The target is an antitoxin Xre/MbcA/ParS-like toxin-binding domain-containing protein from Azospirillaceae, possibly a single domain of it.

Target sequence: MRERRCAMRHAAPVNPGLLGPALEAVAEPGGRHLDPRRLIELTGMRVQELAALAGVDRNTIARNPHSPKVQEAVGEVVRLLESATEVAGDLDRALLWYRHQPIEAYRFRTPAELVADGHAEAVMAYLDDLRHGTYA

Starting binder, a nanobody numbered sequentially along its chain: QVQLQESGGGLVQAGGSLRLSCAASGIDIKLATLAWYRQTPGKQRERIAIIGILNQSAYVDSVKGRFTISRDDAKNTMYLQMNSLIPEDTAVYYCNLMRSEYADSREFWGRGTQVTVSS

Predicted starting complex, target first:
């Protein structure tokens, strides 16, 4: 059963140029839902990591991809990638950063590791610092 | 397998400029954070400039405004443009590469290149 409290869900765009590139890469045709398989392909994230982020069993990713918990988790990563893309100038570089950038303040863990450990908010704060020139 | 080779060092007059290069092989630098360090005899190696995968950069105060770190991922090479050199910049300069992937982090160093700034 779908739930309306997913704050980051977007309706299908009237014009594809209005969607960010991460959202376009992960959205299902028709635009009502995000596809967790597309996110996994895009990021290299493991199914178990996404399941943990969503707070669900790994089988739920495949069986109930539209559940509110799965959609909220996928949306969280998409928002993070959109923010990184804004800083990077393109999605491909944002994805390299996501997988490979050690963050010194967090014991040289990558954004992907931090997200998998439940620290997506820390990654978003780091990106905000980069945008404001406060942190390198 | 991974090798970093610095070049472009040498003797230069105060006020002059040099451009150091660090060519990488065995690894694609677009996957990595890159830095320049320098060391004078008897002192600890100091990180003076760093550049991340998003091209974000930072510098220590002593070189800010005079040195510029950059990367050319297509040539698999990073650079340090050093302007307005002063004798205190005399040191061995090392390039550094940090590559991380989930649960695996590796650091690599070049052999260093001498920069000598004469008065």
């Amino acid at each position: 059963m779908r739930e309306r409290r997913c704050a980051m869900r977007h309706a299908a765009p009237v014009n594809p140029g209005l969607l960010g590139p991460a959202l376009e890469a992960v959205a299902e045709p028709g635009g009502r839902h995000l596809d967790p398989r597309r996110l996994i392909e895009l990021t290299g994230m493991r199914v178990q990591e996404l399941a943990a982020l969503a707070g669900v069993d790994r089988n739920t990713i495949a069986r109930n991809p539209h559940s509110p918990k799965v959609q909220e988790a996928v949306g969280e990563v998409v928002r993070l990638l959109e923010s990184a893309t804004e800083v990077a100038g393109d999605l491909d570089r944002a994805l390299l950063w996501y997988r490979h950038q050690p963050i010194e303040a967090y014991r040289f863990r990558t954004p992907a590791e931090l997200v998998a450990d439940g620290h997506a908010e820390a990654v978003m704060a780091y990106l905000d610092d980069l945008r404001h020139g406060t942190y390198a | 397998q991974v090798q970093l080779q610095e070049s472009g060092g040498g003797l230069v007059q105060a006020g002059g400029s040099l451009r150091l290069s660090c060519a990488a092989s065995g690894i694609d630098i677009k996957l990595a954070t890159l830095a320049w360090y320098r060391q004078t005899p008897g002192k600890q190696r100091e990180r003076i400039a760093i550049i991340g995968i998003l091209n974000q950069s930072a510098y220590v105060d002593s070189v800010k405004g005079r040195f510029t770190i950059s990367r050319d991922d297509a040539k698999n090479t990073m650079y340090l443009q050093m302007n307005s050199l002063i004798p205190e910049d005399t040191a061995v300069y090392y390039c550094n590469l940090m590559r991380s992937e989930y649960a695996d982090s590796r650091e690599f160093w070049g052999r260093g290149t001498q920069v000598t700034v004469s008065s």

All structures here are computed, and every binding effect is a prediction drawn from them, not a measurement.

## Trial 1: binder positions 53, 57 and 98

Relative to the template (the best design so far), Ile53 to Pro, Ser57 to Trp and Met98 to Ile together are predicted to strongly disfavor complex formation. No reliable binding pose emerges. In the template, CDR2's Ile53 rests against target Leu96, Trp97, His100 and Gln101, and its backbone hydrogen-bonds to Arg93 and Gln101. Proline, lacking a backbone NH, may disrupt this. Met98 also had contacts to lose, with target Pro102 and Phe108, while Ser57 had no consistent ones.

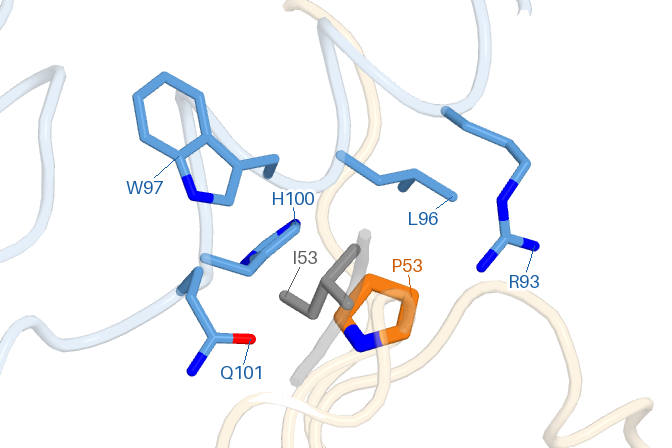
Ile53 to Pro near target Arg93, Trp97 and Gln101, with the old side chain gray, the new one orange and target residues blue. The close-ups each come from a single predicted structure, whose polar contacts are dashed; some don't hold up in repeat predictions, and the text doesn't count them.

## Trial 2: position 100

For the Ser100 to Asn variant, the modeled interface binds worse. This CDR3 residue keeps its backbone hydrogen bond to target His100 and its contact with Pro102, and adds a hydrogen bond to Phe108's backbone. These contacts don't explain the decline.

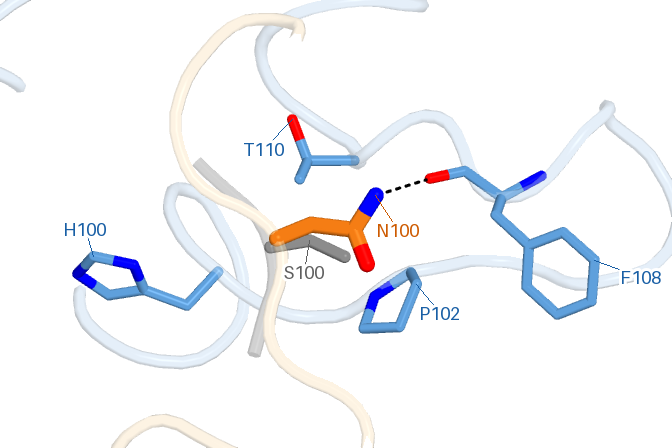
Ser100 to Asn with target His100, Pro102 and Phe108.

## Trial 3: positions 33, 99 and 102

The variant with Thr33 to Ile, Arg99 to Ala and Tyr102 to Asn is predicted to bind less favorably than the template. The pose changes. In CDR1, Ile33 lies against target Leu96, His100 and Gln101 but cannot make threonine's hydrogen bond to Gln101. In CDR3, Asn102 loses tyrosine's contact with target Glu113, and position 99 remains peripheral. Either loss could contribute.

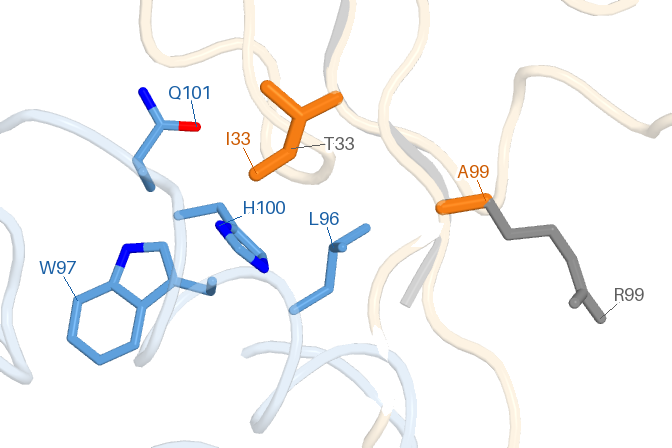
Thr33 to Ile and Arg99 to Ala near target Leu96, His100 and Gln101, with the old binder laid onto the new pose.

## Trial 4: position 52

Predicted binding after Gly52 to Ser is about the same. Both residues only graze target Gln101, so this CDR2 position seems to have room for a small side chain without profiting from it. The template keeps glycine.

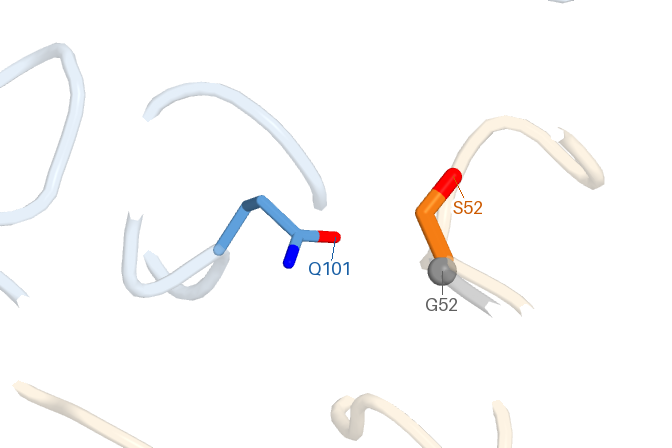
Gly52 to Ser beside target Gln101.

## Trial 5: position 103

Ala103 to Val is a predicted setback. Both versions of this CDR3 residue hydrogen-bond to target Glu113 through the backbone. Valine's branching might strain the loop, but the unchanged contact offers no explanation.

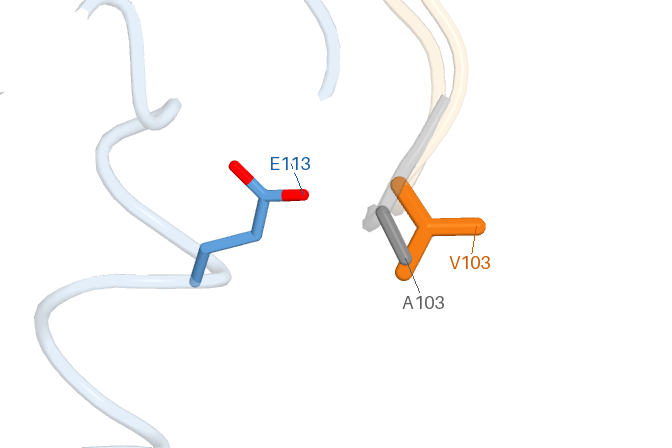
Ala103 to Val beside target Glu113.

## Trial 6: positions 33, 53 and 56

If you mutate Thr33 to Ser, Ile53 to Glu and Gln56 to His, predicted binding drops sharply. The model finds no dependable placement for the binder. Glutamate brings a charge to where Ile53 meets target Leu96 and Trp97, a plausible cause. However, Thr33's hydrogen bond to target Gln101 and CDR2 Gln56's contact with target Leu130 are also at stake.

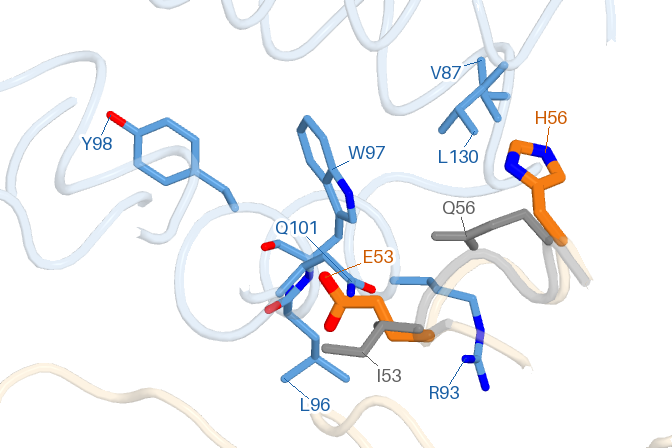
Ile53 to Glu and Gln56 to His, laid onto the template's pose, near target Leu96, Trp97 and Leu130.

## Trial 7: positions 31, 101 and 102

Relative to the template, Leu31 to Glu, Glu101 to Tyr and Tyr102 to Arg are predicted to strongly disfavor the complex. The binder docks differently. In CDR1, Leu31's packing on target His100 gives way to a glutamate near the like-charged target Asp90. CDR3's Glu101 had a salt bridge to target Arg99 and contact with His100, whereas Tyr101 just brushes target Asp92. Arg102's backbone hydrogen bonds to target Asp92 and Arg99 apparently cannot compensate.

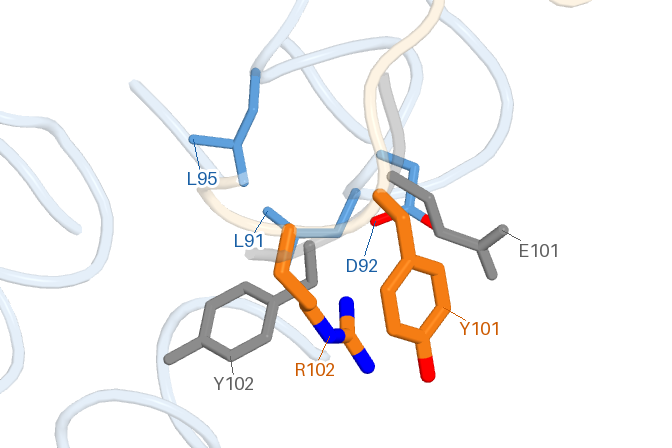
Tyr102 to Arg and Glu101 to Tyr near target Leu91, Asp92 and Leu95, with the old binder laid onto the new pose.

## Trial 8: position 101

For the Glu101 to Asp variant, the modeled interface binds better. Aspartate retains the salt bridge to target Arg99 and the contact with His100. Being one carbon shorter, it may pay less for being held in place. Elsewhere, binder Gln56 gains a hydrogen bond to target Gln101, while binder Met98 comes away from target Pro102 and Phe108. This variant becomes the template.

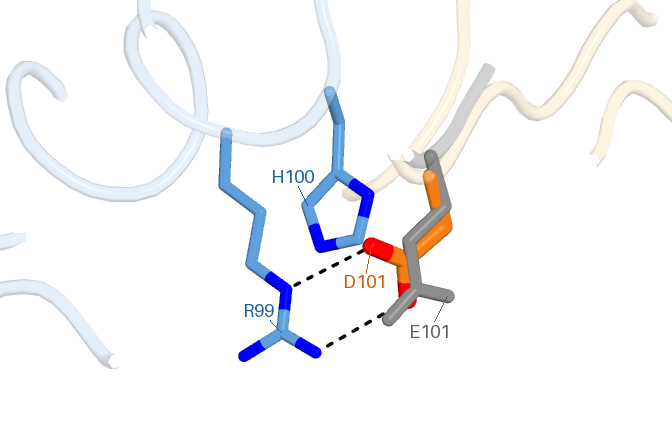
Glu101 to Asp with target Arg99 and His100.

## Trial 9: position 31

In the computed complex, the Leu31 to Gln variant is expected to bind far less favorably than the template. No convincing pose remains. Leu31 now only skims target Leu96 and His100, so its contacts hardly account for so large an effect. A nonpolar side chain here may help shape CDR1 or shield the interface edge from water.

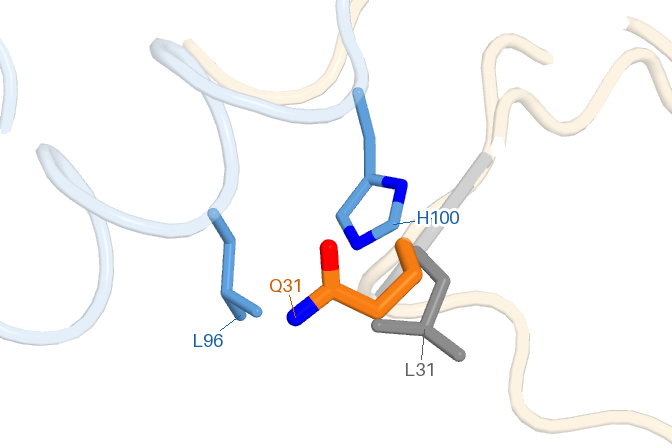
Leu31 to Gln, laid onto the template's pose, near target Leu96 and His100.

## Trial 10: positions 30, 58 and 100

Predicted binding after Lys30 to Leu, Ala58 to Val and Ser100 to Ile is much weaker. The complex has no trustworthy pose. In the template, CDR1's Lys30 leans on target Leu96, and CDR2's Ala58 makes no lasting contact. Isoleucine may crowd the spot where Ser100 meets target His100 and Pro102, which would fit the asparagine result, though it is not tested alone.

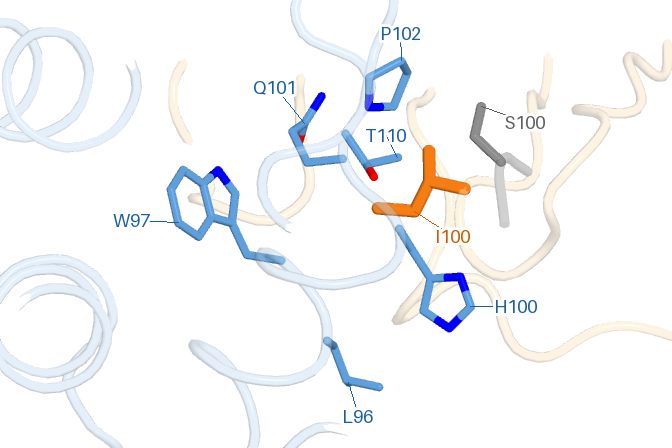
Ser100 to Ile, laid onto the template's pose, near target His100, Pro102 and Thr110.

## Trial 11: position 30

Lys30 to Ile is a neutral change in the predictions. Isoleucine keeps the contact with target Leu96 and adds one with Arg93, suggesting that lysine's charge is dispensable. Binder Ile50 and Met98 also pick up target Tyr135 and Pro102, respectively. The added packing brings no clear benefit, and the template is unchanged.

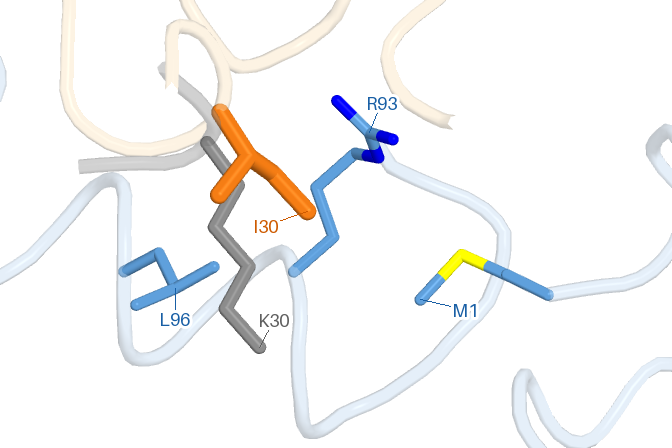
Lys30 to Ile with target Arg93 and Leu96.

## Trial 12: positions 31, 54 and 102

If you mutate Leu31 to Ala, Leu54 to Lys and Tyr102 to Lys, predicted binding goes down. In the template, CDR2's Leu54 nestles among target Val87, Ala88, Arg93 and Trp97, a largely nonpolar helical patch that should suit a positive charge poorly. The variant adopts another pose, with Lys54 against target Glu104. Ala31 has no stable contact, and Lys102 only grazes target Val87, where Tyr102 had packed against Glu113.

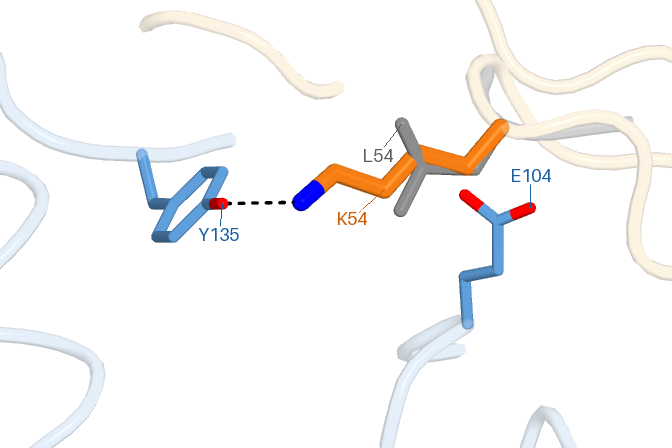
Leu54 to Lys near target Glu104 and Tyr135, with the old binder laid onto the new pose.

## Trial 13: positions 30, 54 and 101

Relative to the template, Lys30 to Met, Leu54 to Tyr and Asp101 to Asn are predicted to strongly disfavor complex formation. The binder finds no well-defined pose. Tyrosine may be too bulky for Leu54's site, and asparagine lacks the charge for the salt bridge to target Arg99. Methionine's effect beside target Leu96 cannot be separated from these.

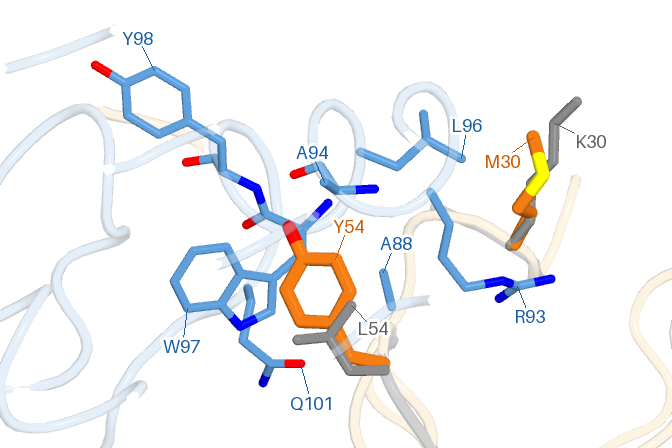
Leu54 to Tyr and Lys30 to Met, laid onto the template's pose, near target Arg93, Leu96 and Trp97.

## Trial 14: position 54

For the Leu54 to Gly variant, the modeled interface binds far worse. This mutation alone leaves no credible pose. Glycine removes the side chain that packed against target Val87, Ala88, Arg93 and Trp97, and may loosen CDR2. Together with the lysine and tyrosine variants, this suggests an anchor site for a medium-sized hydrophobic residue.

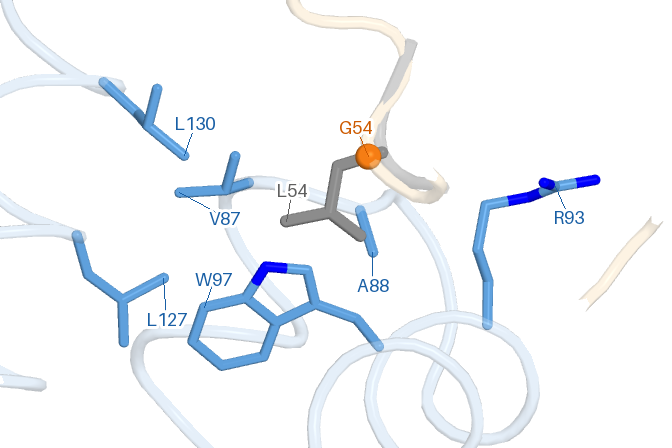
Leu54 to Gly, laid onto the template's pose, near target Val87, Ala88, Arg93 and Trp97.

## Trial 15: positions 31, 58 and 105

The variant with Leu31 to Ile, Ala58 to Asn and Ser105 to Tyr is predicted to bind more favorably than the template. Ile31 settles against target His100, which leucine only skimmed. In CDR3, Tyr105 reaches the target loop residues Pro102 and Phe108, ring surfaces that suit an aromatic partner and that serine left alone. Asn58 makes no consistent contact. Binder Tyr102 trades target Glu113 for Arg99 and a hydrogen bond to Thr43's backbone. The new packing plausibly helps, though no mutation is isolated. All three enter the template.

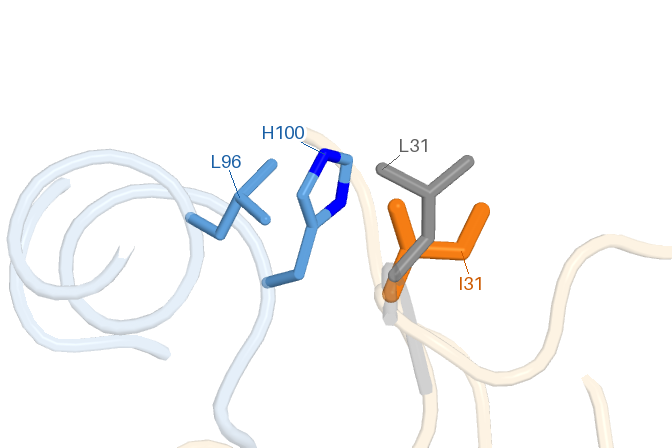
Leu31 to Ile with target Leu96 and His100.

## Trial 16: positions 98, 100 and 101

Predicted binding after Met98 to Phe, Ser100 to Gln and Asp101 to Val is weaker. In CDR3, Phe98 gains contact with target Pro102, while Gln100 adds target Thr110 and a hydrogen bond to Glu113. Against that, the backbone hydrogen bond to target His100 disappears, and Val101 cannot form the salt bridge to target Arg99. Binder Tyr102 loses target Thr43 and Arg99, and Tyr105 loses target Pro102. The losses seem to outweigh the gains.

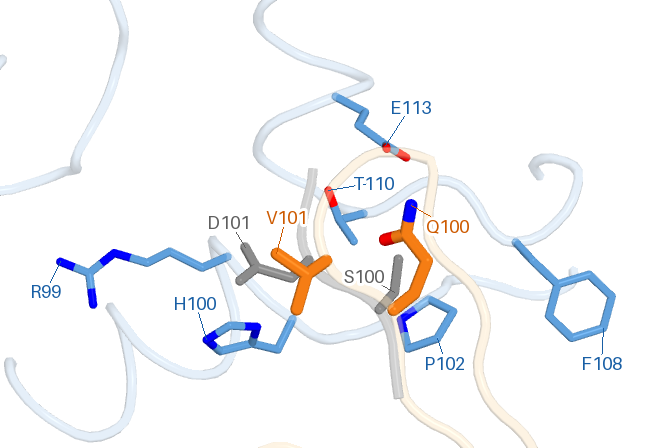
Ser100 to Gln and Asp101 to Val near target Arg99, His100 and Glu113.

## Trial 17: positions 30, 33 and 99

Combining Lys30 to Ile, Thr33 to Asn and Arg99 to Thr is a predicted improvement. Ile30 stays against target Leu96. Asn33, whose amide can both donate and accept hydrogen bonds, keeps the bond to target Gln101, packs against it and adds a bond to Tyr135. Thr99 lightly touches target His100 and Pro102, where arginine had no steady contact.

Binder Ser100 gains a backbone-to-backbone hydrogen bond with target His100, and Met98 regains target Phe108. Binder Gln56 loses its bond to target Gln101, and Tyr102 leaves target Thr43 and Arg99. Ile30 was neutral in an earlier template, which points tentatively to the other two mutations. All three are carried forward.

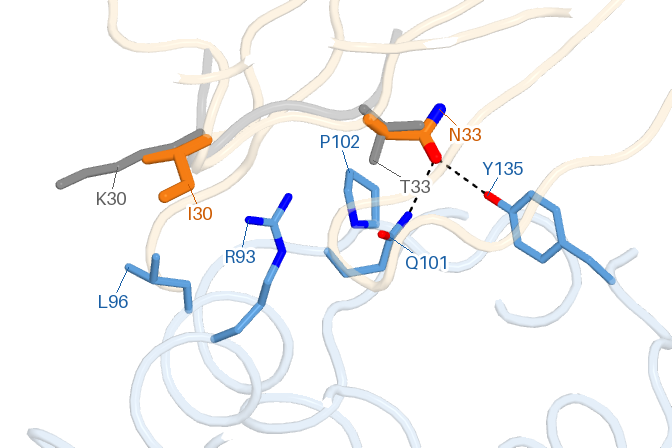
Thr33 to Asn and Lys30 to Ile with target Leu96, Gln101 and Tyr135.

## Trial 18: positions 31, 100 and 105

If you mutate Ile31 to Ala, Ser100 to Asp and Tyr105 to Arg, predicted binding goes down. Ala31 still meets target His100. Asp100 keeps the backbone hydrogen bonds to that residue and touches target Thr110, but brings its negative charge close to Glu113. Arg105 holds target Phe108 and loses Pro102. Although binder Asn33 and Met98 gain target Pro102, and Tyr102 regains target Arg99, repulsion and the loss of the aromatic ring may cost more.

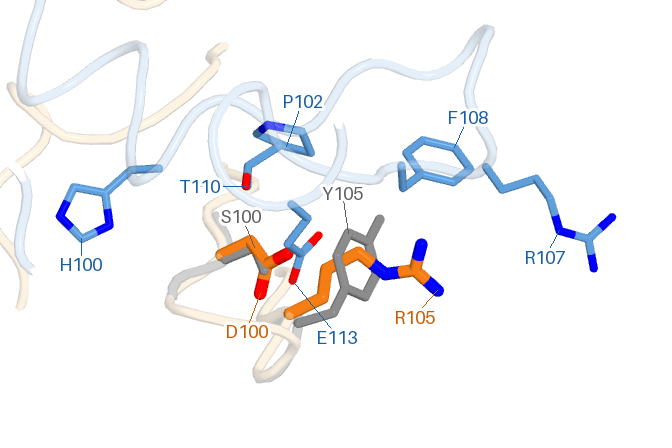
Ser100 to Asp and Tyr105 to Arg near target Pro102, Phe108 and Glu113.

## The resulting design

The best design comes from trial 17 and carries Lys30 to Ile, Leu31 to Ile, Thr33 to Asn, Ala58 to Asn, Arg99 to Thr, Glu101 to Asp and Ser105 to Tyr. It is predicted to bind far better than the starting nanobody, with a confidently modeled interface. In this model, binder Ile50, Gln56 and Asn58 all contact target Tyr135, and binder Tyr102 hydrogen-bonds to target Arg46 and Glu49.

Final sequence: QVQLQESGGGLVQAGGSLRLSCAASGIDIIIANLAWYRQTPGKQRERIAIIGILNQSNYVDSVKGRFTISRDDAKNTMYLQMNSLIPEDTAVYYCNLMTSDYADYREFWGRGTQVTVSS

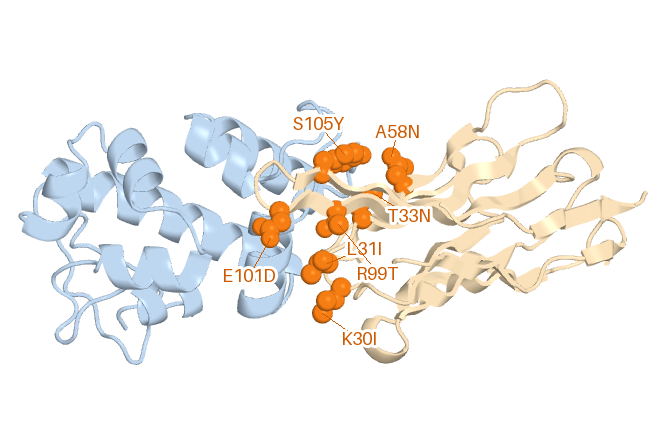
The whole final complex, with the target pale blue, the binder pale orange and side chains that differ from the start as orange spheres.

## What the target wants

The predictions favor medium-sized hydrophobic side chains against the target's helical surface from Val87 to His100. Binder Leu54 has the clearest support, with Ile53 beside it and leucine or isoleucine at 31. Position 30 accepts lysine or isoleucine.

Around this core, they favor a short acid at binder 101 facing target Arg99, and serine at binder 100, whose backbone bonds to target His100. Alanine is preferred to valine at 103. Asn33, bridging target Gln101 and Tyr135, and Tyr105, covering target Pro102 and Phe108, also appear suitable, though each arrived with other mutations. The framework salt bridges, binder Arg47 to target Glu104 and binder Asp73 to target Arg93, are present in both starting and final designs but untested.

The predictions argue against glycine at binder 54, glutamine at 31 and enlarging Ser100. With less certainty, since these come from combined mutations, they also disfavor charges at 31, 53 or 54, proline at 53, tyrosine at 54, losing the acid at 101 and placing an acid near target Glu113. Extra contacts alone do not ensure better predicted binding.